# Reading a Binding Site: A Minibinder Against an Alpha/Beta Fold Hydrolase from Calditrichota

One arginine gives this site its character: it puts a positive charge at the end of a target strand otherwise lined with leucines. The target is an alpha/beta fold hydrolase, and the binder is a 72-residue minibinder. Structures and outcomes alike are computed, not measured: each mutation's effect is inferred from how a structure prediction model rates the interface.

Target sequence: MEKMHYLYLHGFLSGANSYKGSYLREKFAAQGLALHTPDLNGGDFEHLTLSGQLNIIRELAESLPGELALLGSSMGGYLAALFAEENLRVKQMVLLAPAFQFAARYLARMDKTMLQKWREEGYLKVYHHAYREHRRLHYYILEEAQQYDRLELRRQLPALLMHGVNDEAVDYRLSVEYLQTHPPARLLLLNADHQMIGEVETIWEYTRHFLQI

Starting binder sequence: RDFFRIFRRDSDDFYVRYEYRGLSFGFRLFRFDFPTKTPVLEIAGNFTRDEWRVLRPFIDAFRDGRFRFDDF

A model of the two together, with the target as the first chain:
């Protein structure tokens, strides 16, 4: 049997030491397992793209021969699903409030005047929680993400989705919609918000059980 | 109504399964080997839009705290 490697993919504006990622890394370590938590910001946050993040994941996966289990939160959950489409070594996924349809969600929620300024000026000033400071973000990430939103997620693999019913950033109905086309998937709804910080122990318990670790 | 018609308990799990018009979905109260007793609503894949319509009022009750565990 090939060795299983575990990767945790953090969300937008987060980093390798996100709260949920760090919590899970410690829990994996207590089981004698490594949870790889790559920094998807890539050293050039101003020009962050989905393809750049996928390339970081791809390079890490190439350094880890064997099978893959991907965990991901929010945008990281979307990236896990996208990477599973290109890499059949992905055998299982655990998706926390996965941000499917990333571009469409941003276009629907952002003020139209601010969106137009972002497009015209090229950059938007955002607060980066991992860097604890404001950074510029180029508009191209939104244009590129629209192309990814058009891709069908065709891969049918065991997946555990966990989503808060009170999530105001990513509607839990996106996870329900995913189930309709992915029979191997299972969804756990919690009475929680997008971050599900109060639920990290529950997230771990169901993750451990699902992954059989 | 037809909610909570089937009860199942074993040594490591307490799980309520509901069947309605050919739909099957479940509510997991807790596992005995878990440190937490946080309620979750488990939804398995492979259901239709019509099945979603049946499920939605159940999710709303879960969100609103109208789902009671002491009925088991």
């Amino acid at each position: 049997m090939e060795k299983m490697h575990y990767l945790y993919l953090h969300g937008f504006l987060s980093g390798a030491n996100s709260y949920k990622g760090s919590y899970l890394r410690e829990k994996f370590a207590a089981q004698g397992l490594a949870l790889h938590t790559p920094d998807l910001n890539g050293g050039d946050f101003e020009h962050l793209t989905l393809s750049g993040q996928l390339n970081i994941i791809r390079e890490l996966a190439e350094s880890l021969p064997g099978e893959l289990a991907l965990l991901g939160s929010s945008m990281g959950g979307y990236l896990a699903a996208l990477f599973a489409e290109e890499n059949l070594r992905v055998k299982q996924m655990v998706l926390l409030a996965p941000a499917f349809q990333f571009a469409a969600r941003y276009l629907a929620r952002m003020d139209k005047t601010m969106l137009q300024k972002w497009r015209e000026e090229g950059y938007l000033k955002v607060y980066h929680h991992a860097y604890r400071e404001h950074r510029r973000l180029h508009y191209y990430i939104l244009e590129e993400a629209q192309q990814y939103d058009r891709l069908e997620l065709r891969r049918q693999l065991p997946a555990l989705l966990m989503h808060g019913v009170n999530d105001e950033a990513v509607d839990y109905r996106l996870s329900v919609e995913y189930l309709q086309t992915h029979p191997p998937a299972r969804l756990l709804l919690l009475n929680a918000d997008h971050q599900m910080i109060g639920e990290v122990e529950t997230i771990w318990e169901y993750t451990r059980h699902f992954l059989q670790i | 109504r037809d909610f909570f018609r089937i009860f199942r308990r074993d040594s490591d799990d307490f799980y309520v399964r509901y069947e309605y018009r050919g739909l099957s979905f479940g509510f997991r109260l807790f596992r005995f080997d878990f440190p937490t007793k946080t309620p979750v609503l488990e939804i398995a894949g492979n259901f239709t839009r019509d099945e979603w319509r049946v499920l939605r009022p159940f999710i709303d009750a879960f969100r609103d705290g109208r789902f009671r565990f002491d009925d088991f």

The arginine is the target's Arg186, and the leucines are Leu187 to Leu190. In the starting model, strand 4 of the binder pairs with this target strand, and the binder's Glu42 forms a salt bridge with Arg186. Binder helix 1 lies over the target's Val165, Tyr172, Arg173 and Val176. A binder loop reaches the target's Thr202, Glu205 and His209.

Each variant below is compared with the running best, which at first is the starting design. Try to answer each question before reading on.

## V40I/N46F

Does V40I/N46F bring about stronger binding than that of the running best?

Prediction: No, binding weakens. In the running best, Val40 on strand 4 packs against the target's Leu190 and Tyr206, while Asn46, in the loop after the strand, only grazes the target's Pro183. The variant has no reliable modelled pose, so its new contacts are unknown. Phenylalanine is much larger and less polar than asparagine and may fit poorly here, but the two mutations cannot be separated. Neither is kept.

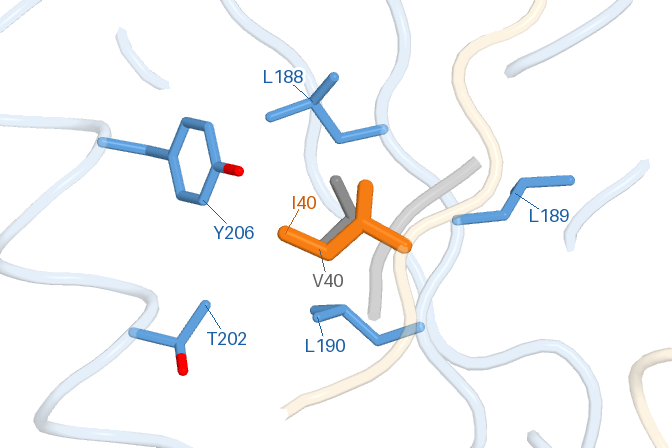
Close-up of V40I, with the old side chain in gray, the new one in orange and target residues, including Leu190 and Tyr206, in blue. In every panel, a dashed line is a polar contact in that particular model; some don't hold up in repeat predictions, and the text doesn't count them.

## R56Y

What is the expected affinity change for the R56Y variant?

Prediction: An increase. Arg56 on helix 1 sits close to the target's Arg173, and the two carry the same charge. Tyr56 packs on Arg173 instead. The likely gain is that repulsion gives way to contact between an aromatic ring and the arginine side chain. It comes even though the binder's Phe47 loses its packing on the target's Leu179 and Gln180. R56Y is carried forward.

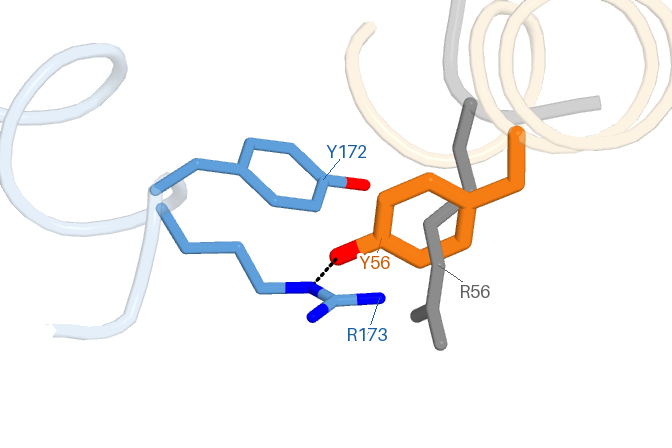
Close-up of R56Y beside the target's Tyr172 and Arg173.

## L41P/R63N

Give a verdict on L41P/R63N: tighter, looser, or same binding?

Prediction: Looser, by a wide margin. Leu41 on strand 4 pairs backbone to backbone with the target's Leu189 and packs on it. Arg63 on helix 1 uses its side chain to hydrogen-bond the backbone of the target's Val165, and its own backbone bonds to Asn191. No dependable pose is modelled for the variant. Proline generally suits a paired strand badly, which probably contributes, though the share due to R63N is unknown. Both mutations are dropped.

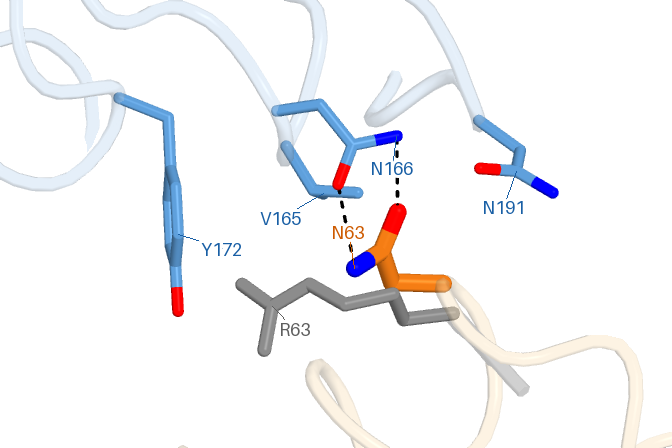
Close-up of R63N, with the target's Val165, Asn166, Tyr172 and Asn191 drawn.

## I6G/F47P/W52L

Determine whether binding rises after I6G/F47P/W52L.

Prediction: Yes, it rises. Ile6 on strand 1 has no lasting target contact before or after the change to glycine. Phe47, in the loop before helix 1, has none either, but Pro47 makes a backbone hydrogen bond to the target's Gln180. On helix 1, Trp52 packs on the target's Val176, whereas Leu52 packs on Gln180. Asn46 also gains packing on Pro183. The new contacts around Gln180 and Pro183 may account for the gain, but the three mutations share the credit. All three join the running best.

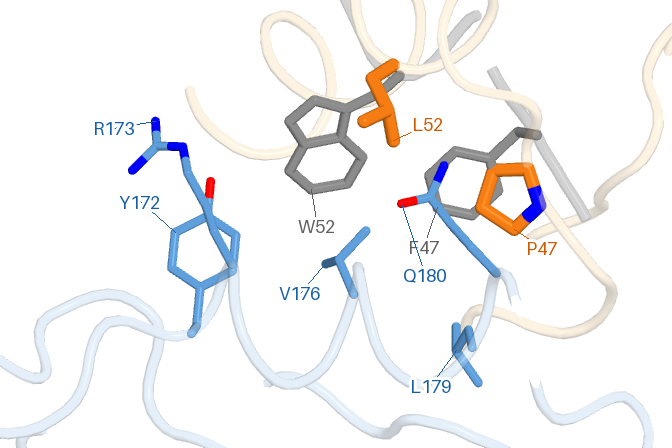
Close-up of W52L and F47P, with the target's Tyr172, Arg173, Val176, Leu179 and Gln180 drawn.

## F7L/P57A

Relative to the running best, is the F7L/P57A variant a tighter or a looser binder of the target?

Prediction: Looser. Phe7 on strand 1 and Pro57 on helix 1 make no steady target contact, and neither do their replacements. Elsewhere, Pro47 gains packing on the target's Gln180 while Val40 loses its packing on Leu188. These small shifts do not clearly explain the drop. The running best stays as it was.

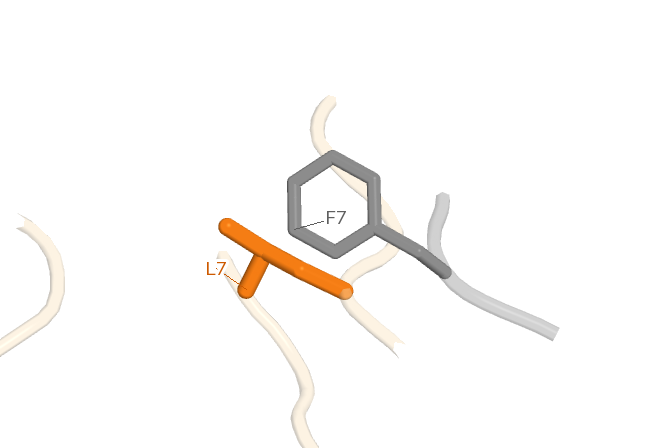
Close-up of F7L, where no target residue is close enough to be drawn.

## F30L/L41F/Y56Q

Does F30L/L41F/Y56Q bring about stronger binding than that of the running best?

Prediction: No, binding weakens greatly. All three positions are in contact in the running best: Phe30 on strand 3 packs on the target's Tyr206, Leu41 pairs with Leu189, and Tyr56 packs on Tyr172, Arg173 and Val176. The variant yields no trustworthy pose. Two of the changes remove an aromatic ring from a packed position, a plausible cause, but nothing here isolates any one of them. None is kept.

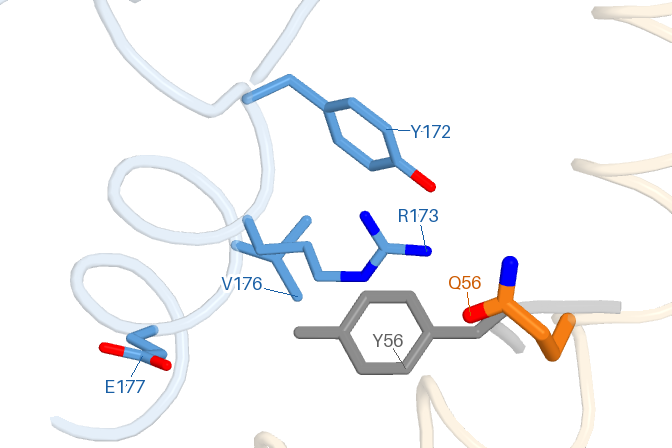
Close-up of Y56Q, with the variant laid onto the earlier design's pose and the target's Tyr172, Arg173, Val176 and Glu177 drawn.

## E42I/R63K

What is the expected affinity change for the E42I/R63K variant?

Prediction: A large decrease. Yet the modelled contacts at both positions look unchanged. Ile42 still packs on the target's Leu188, as Glu42 does, and Lys63 keeps Arg63's packing on Val165 and Asn166 and its backbone bond to Asn191. Contacts alone therefore do not explain the fall. One inference is that isoleucine removes a negative charge near the target's Arg186. Both mutations are set aside.

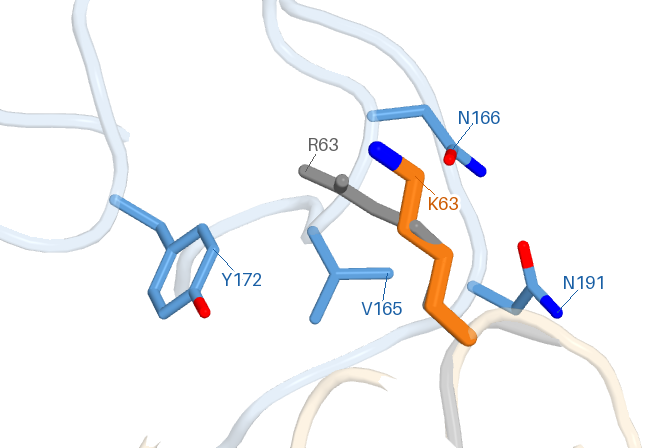
Close-up of R63K, with the target's Val165, Asn166, Tyr172 and Asn191 drawn.

## P35K/E42L/R63A

Give a verdict on P35K/E42L/R63A: tighter, looser, or same binding?

Prediction: Much looser. Pro35, in a loop, packs on the target's Glu201, and Lys35 has no steady contact. Leu42 keeps the packing on Leu188 but, being uncharged, cannot offer Arg186 a salt bridge. Ala63 holds on to Val165 and the backbone bond to Asn191 but loses Asn166. The missing charge at position 42 is again a reasonable suspect, not an isolated one. The running best does not change.

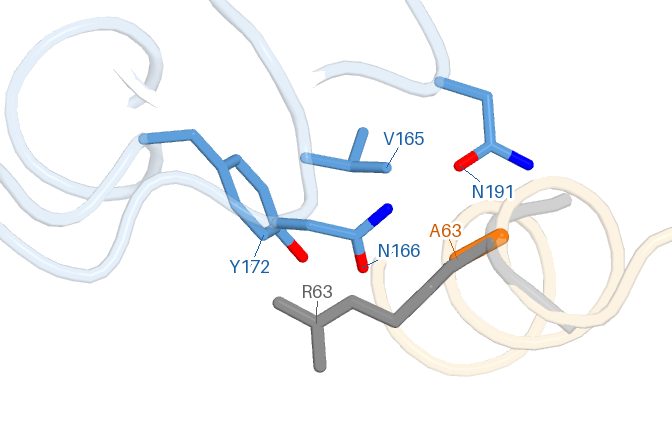
Close-up of R63A, with the target's Val165, Asn166, Tyr172 and Asn191 drawn.

## Y20F/F34D

Determine whether binding rises after Y20F/F34D.

Prediction: Yes, it rises. Residue 20 on strand 2 has no steady target contact in either form. Phe34, in a loop, packs on the target's Glu205 and Tyr206, and Asp34 gives that up. Nearby, however, the binder's Arg31 gains a salt bridge with Glu205 and a hydrogen bond to Thr202, and Asp13 gains a hydrogen bond to Tyr206. Ile43 loses packing on Leu187. The new polar and charged pairings probably outweigh the lost packing, although the two mutations are not separated. Both are carried forward.

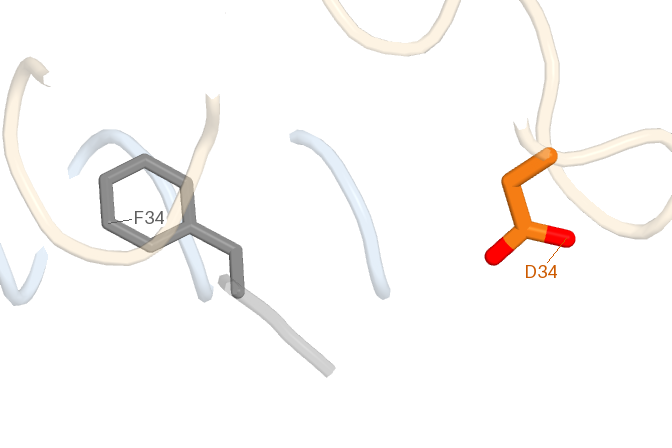
Close-up of F34D, with the old binder laid onto the new pose and no target residue close enough to be drawn.

## E42L

Relative to the running best, is the E42L variant a tighter or a looser binder of the target?

Prediction: Looser, and by a large step. Glu42 forms a salt bridge with the target's Arg186 and packs on Leu188; Leu42 keeps only the packing. Val40 gains contact with Leu190 and Ile43 with Leu187, but Asp13 loses Tyr206, and Arg31 loses both Thr202 and Glu205. With only one mutation, the fall belongs to position 42, most likely because Arg186 loses its opposite charge. Glu42 stays.

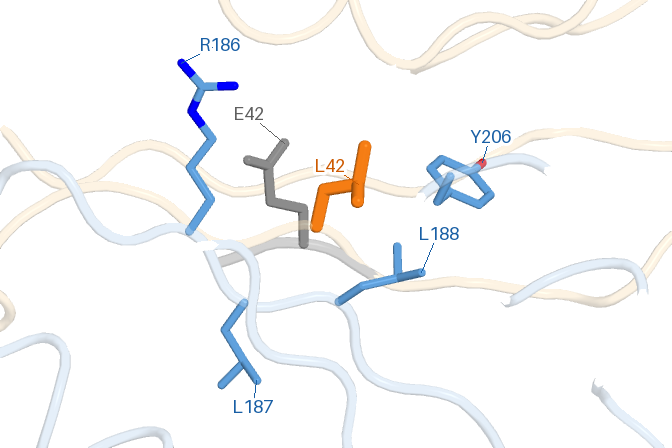
Close-up of E42L, with the target's Arg186, Leu187, Leu188 and Tyr206 drawn.

## A44V

Does A44V bring about stronger binding than that of the running best?

Prediction: No; binding is about the same. Ala44 lies on strand 4 but has no steady target contact, and neither does Val44. A slightly larger nonpolar side chain that meets nothing on the target would be expected to matter little. The running best keeps Ala44.

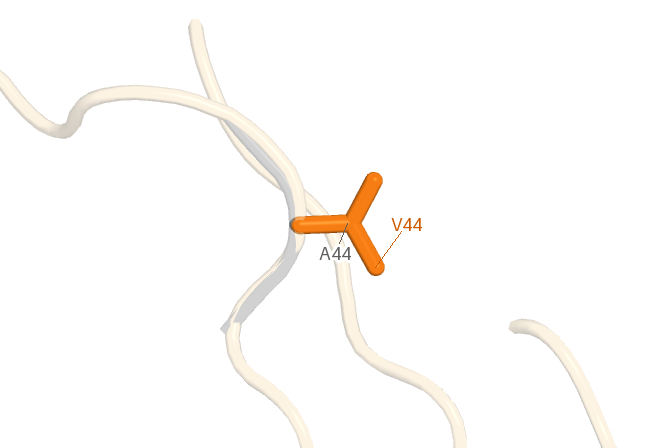
Close-up of A44V, where no target residue is close enough to be drawn.

## R53A

What is the expected affinity change for the R53A variant?

Prediction: None to speak of. Arg53 is on helix 1 but makes no steady target contact, and Ala53 makes none either. Ile43 gains packing on the target's Leu187, without a visible benefit. The charge at position 53 seems to do little for binding. Arg53 remains.

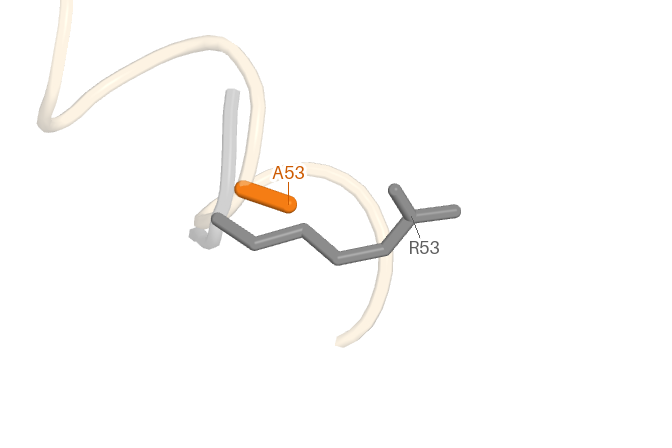
Close-up of R53A, where no target residue is close enough to be drawn.

## E42L/N46T/R63A

Give a verdict on E42L/N46T/R63A: tighter, looser, or same binding?

Prediction: Far looser. Leu42 loses the salt bridge with the target's Arg186. Asn46 gives up its side-chain hydrogen bond to the backbone of Leu179; Thr46 packs on Gln180 and Pro183 instead. Ala63 no longer reaches Asn166. Arg28 gains a salt bridge with Glu205, but Asp13 loses Tyr206 and Arg31 loses Thr202. Since E42L alone is predicted to be very costly, it may explain much of this result, leaving the other two shares unclear. The running best stands.

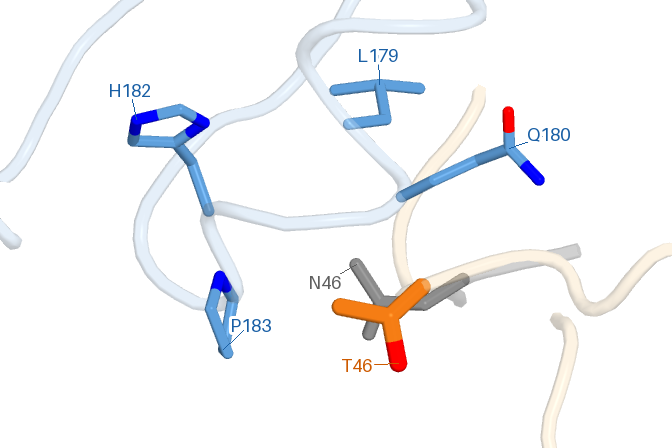
Close-up of N46T, with the target's Leu179, Gln180, His182 and Pro183 drawn.

## S11R

Determine whether binding rises after S11R.

Prediction: No, it stays flat. Ser11, in a loop, packs on the target's His209, and Arg11 has no steady contact. Arg31 gains packing on Thr202, which may offset the loss. Ser11 is retained.

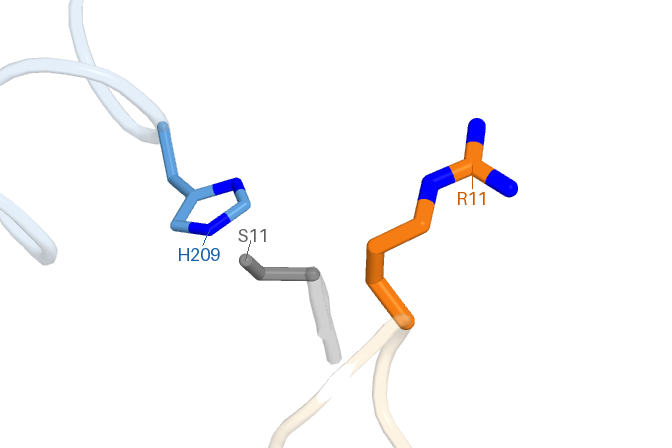
Close-up of S11R beside the target's His209.

## D13E/N46Q/F62T

Relative to the running best, is the D13E/N46Q/F62T variant a tighter or a looser binder of the target?

Prediction: Looser, by a large margin. Asp13 loses its hydrogen bond to the target's Tyr206, Asn46 its contacts with Leu179 and Pro183, and Phe62, on helix 1, its packing on Val165, Leu189 and Leu190. The whole modelled pose also shifts, so these losses cannot be weighed one by one. Replacing a large aromatic with small, polar threonine at a greasy contact is a likely contributor. None of the three is kept.

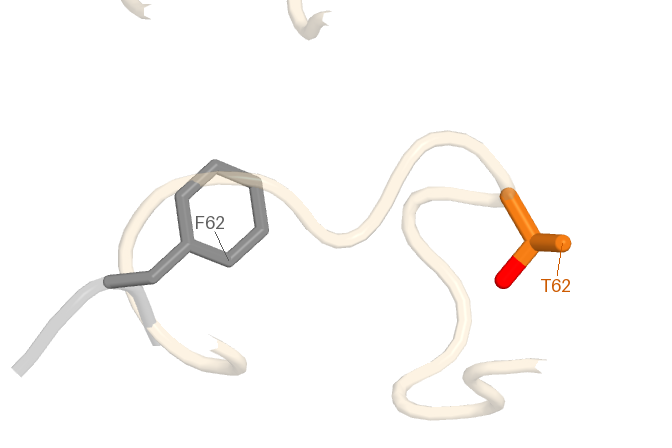
Close-up of F62T, with the old binder laid onto the new pose and no target residue close enough to be drawn.

## The Overall Best

The best design is the one that stands after Y20F/F34D. It carries I6G, Y20F, F34D, F47P, W52L and R56Y, and its predicted binding is far stronger than the starting design's.

Final binder sequence: RDFFRGFRRDSDDFYVRYEFRGLSFGFRLFRFDDPTKTPVLEIAGNPTRDELRVLYPFIDAFRDGRFRFDDF

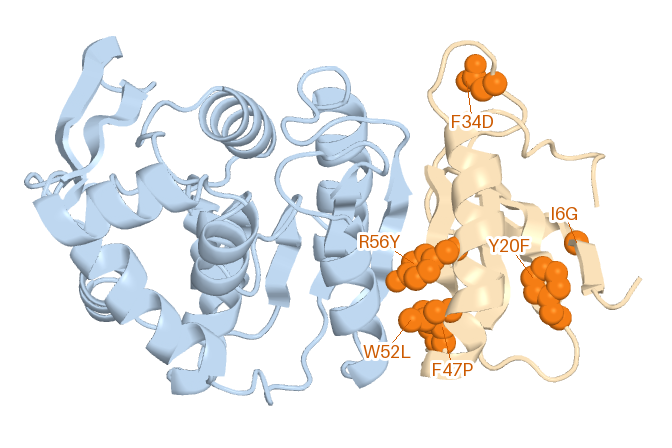
The whole final complex, with the target in pale blue, the binder in pale orange and the side chains that differ from the start as orange spheres.

## What This Target Wants from a Binder

The predictions favor an acid facing the target's Arg186. Glu42 is the clearest case: leucine there is costly on its own, and every variant lacking this acid falls far.

Beside the target's Arg173, they favor an aromatic over a positive charge, as R56Y shows alone. Glutamine at position 56 appears only in a failing combination.

Along Leu187 to Leu190, they favor a well-paired strand with nonpolar side chains, including Leu41, and Phe62 packing from the helix. Proline or phenylalanine at 41 and threonine at 62 look unwise, though each is tested only alongside other mutations. The same doubt covers Asn46 and Arg63: every variant that replaces either one weakens, but never with that change alone.

Near Thr202, Glu205 and Tyr206, polar and charged partners such as Arg31 and Asp13 accompany a gain, as do Pro47 and Leu52 near Gln180. Positions 11, 44 and 53 tolerate the single changes tried. Distance from the target is no guarantee of safety, however, since F7L/P57A weakens predicted binding without touching it.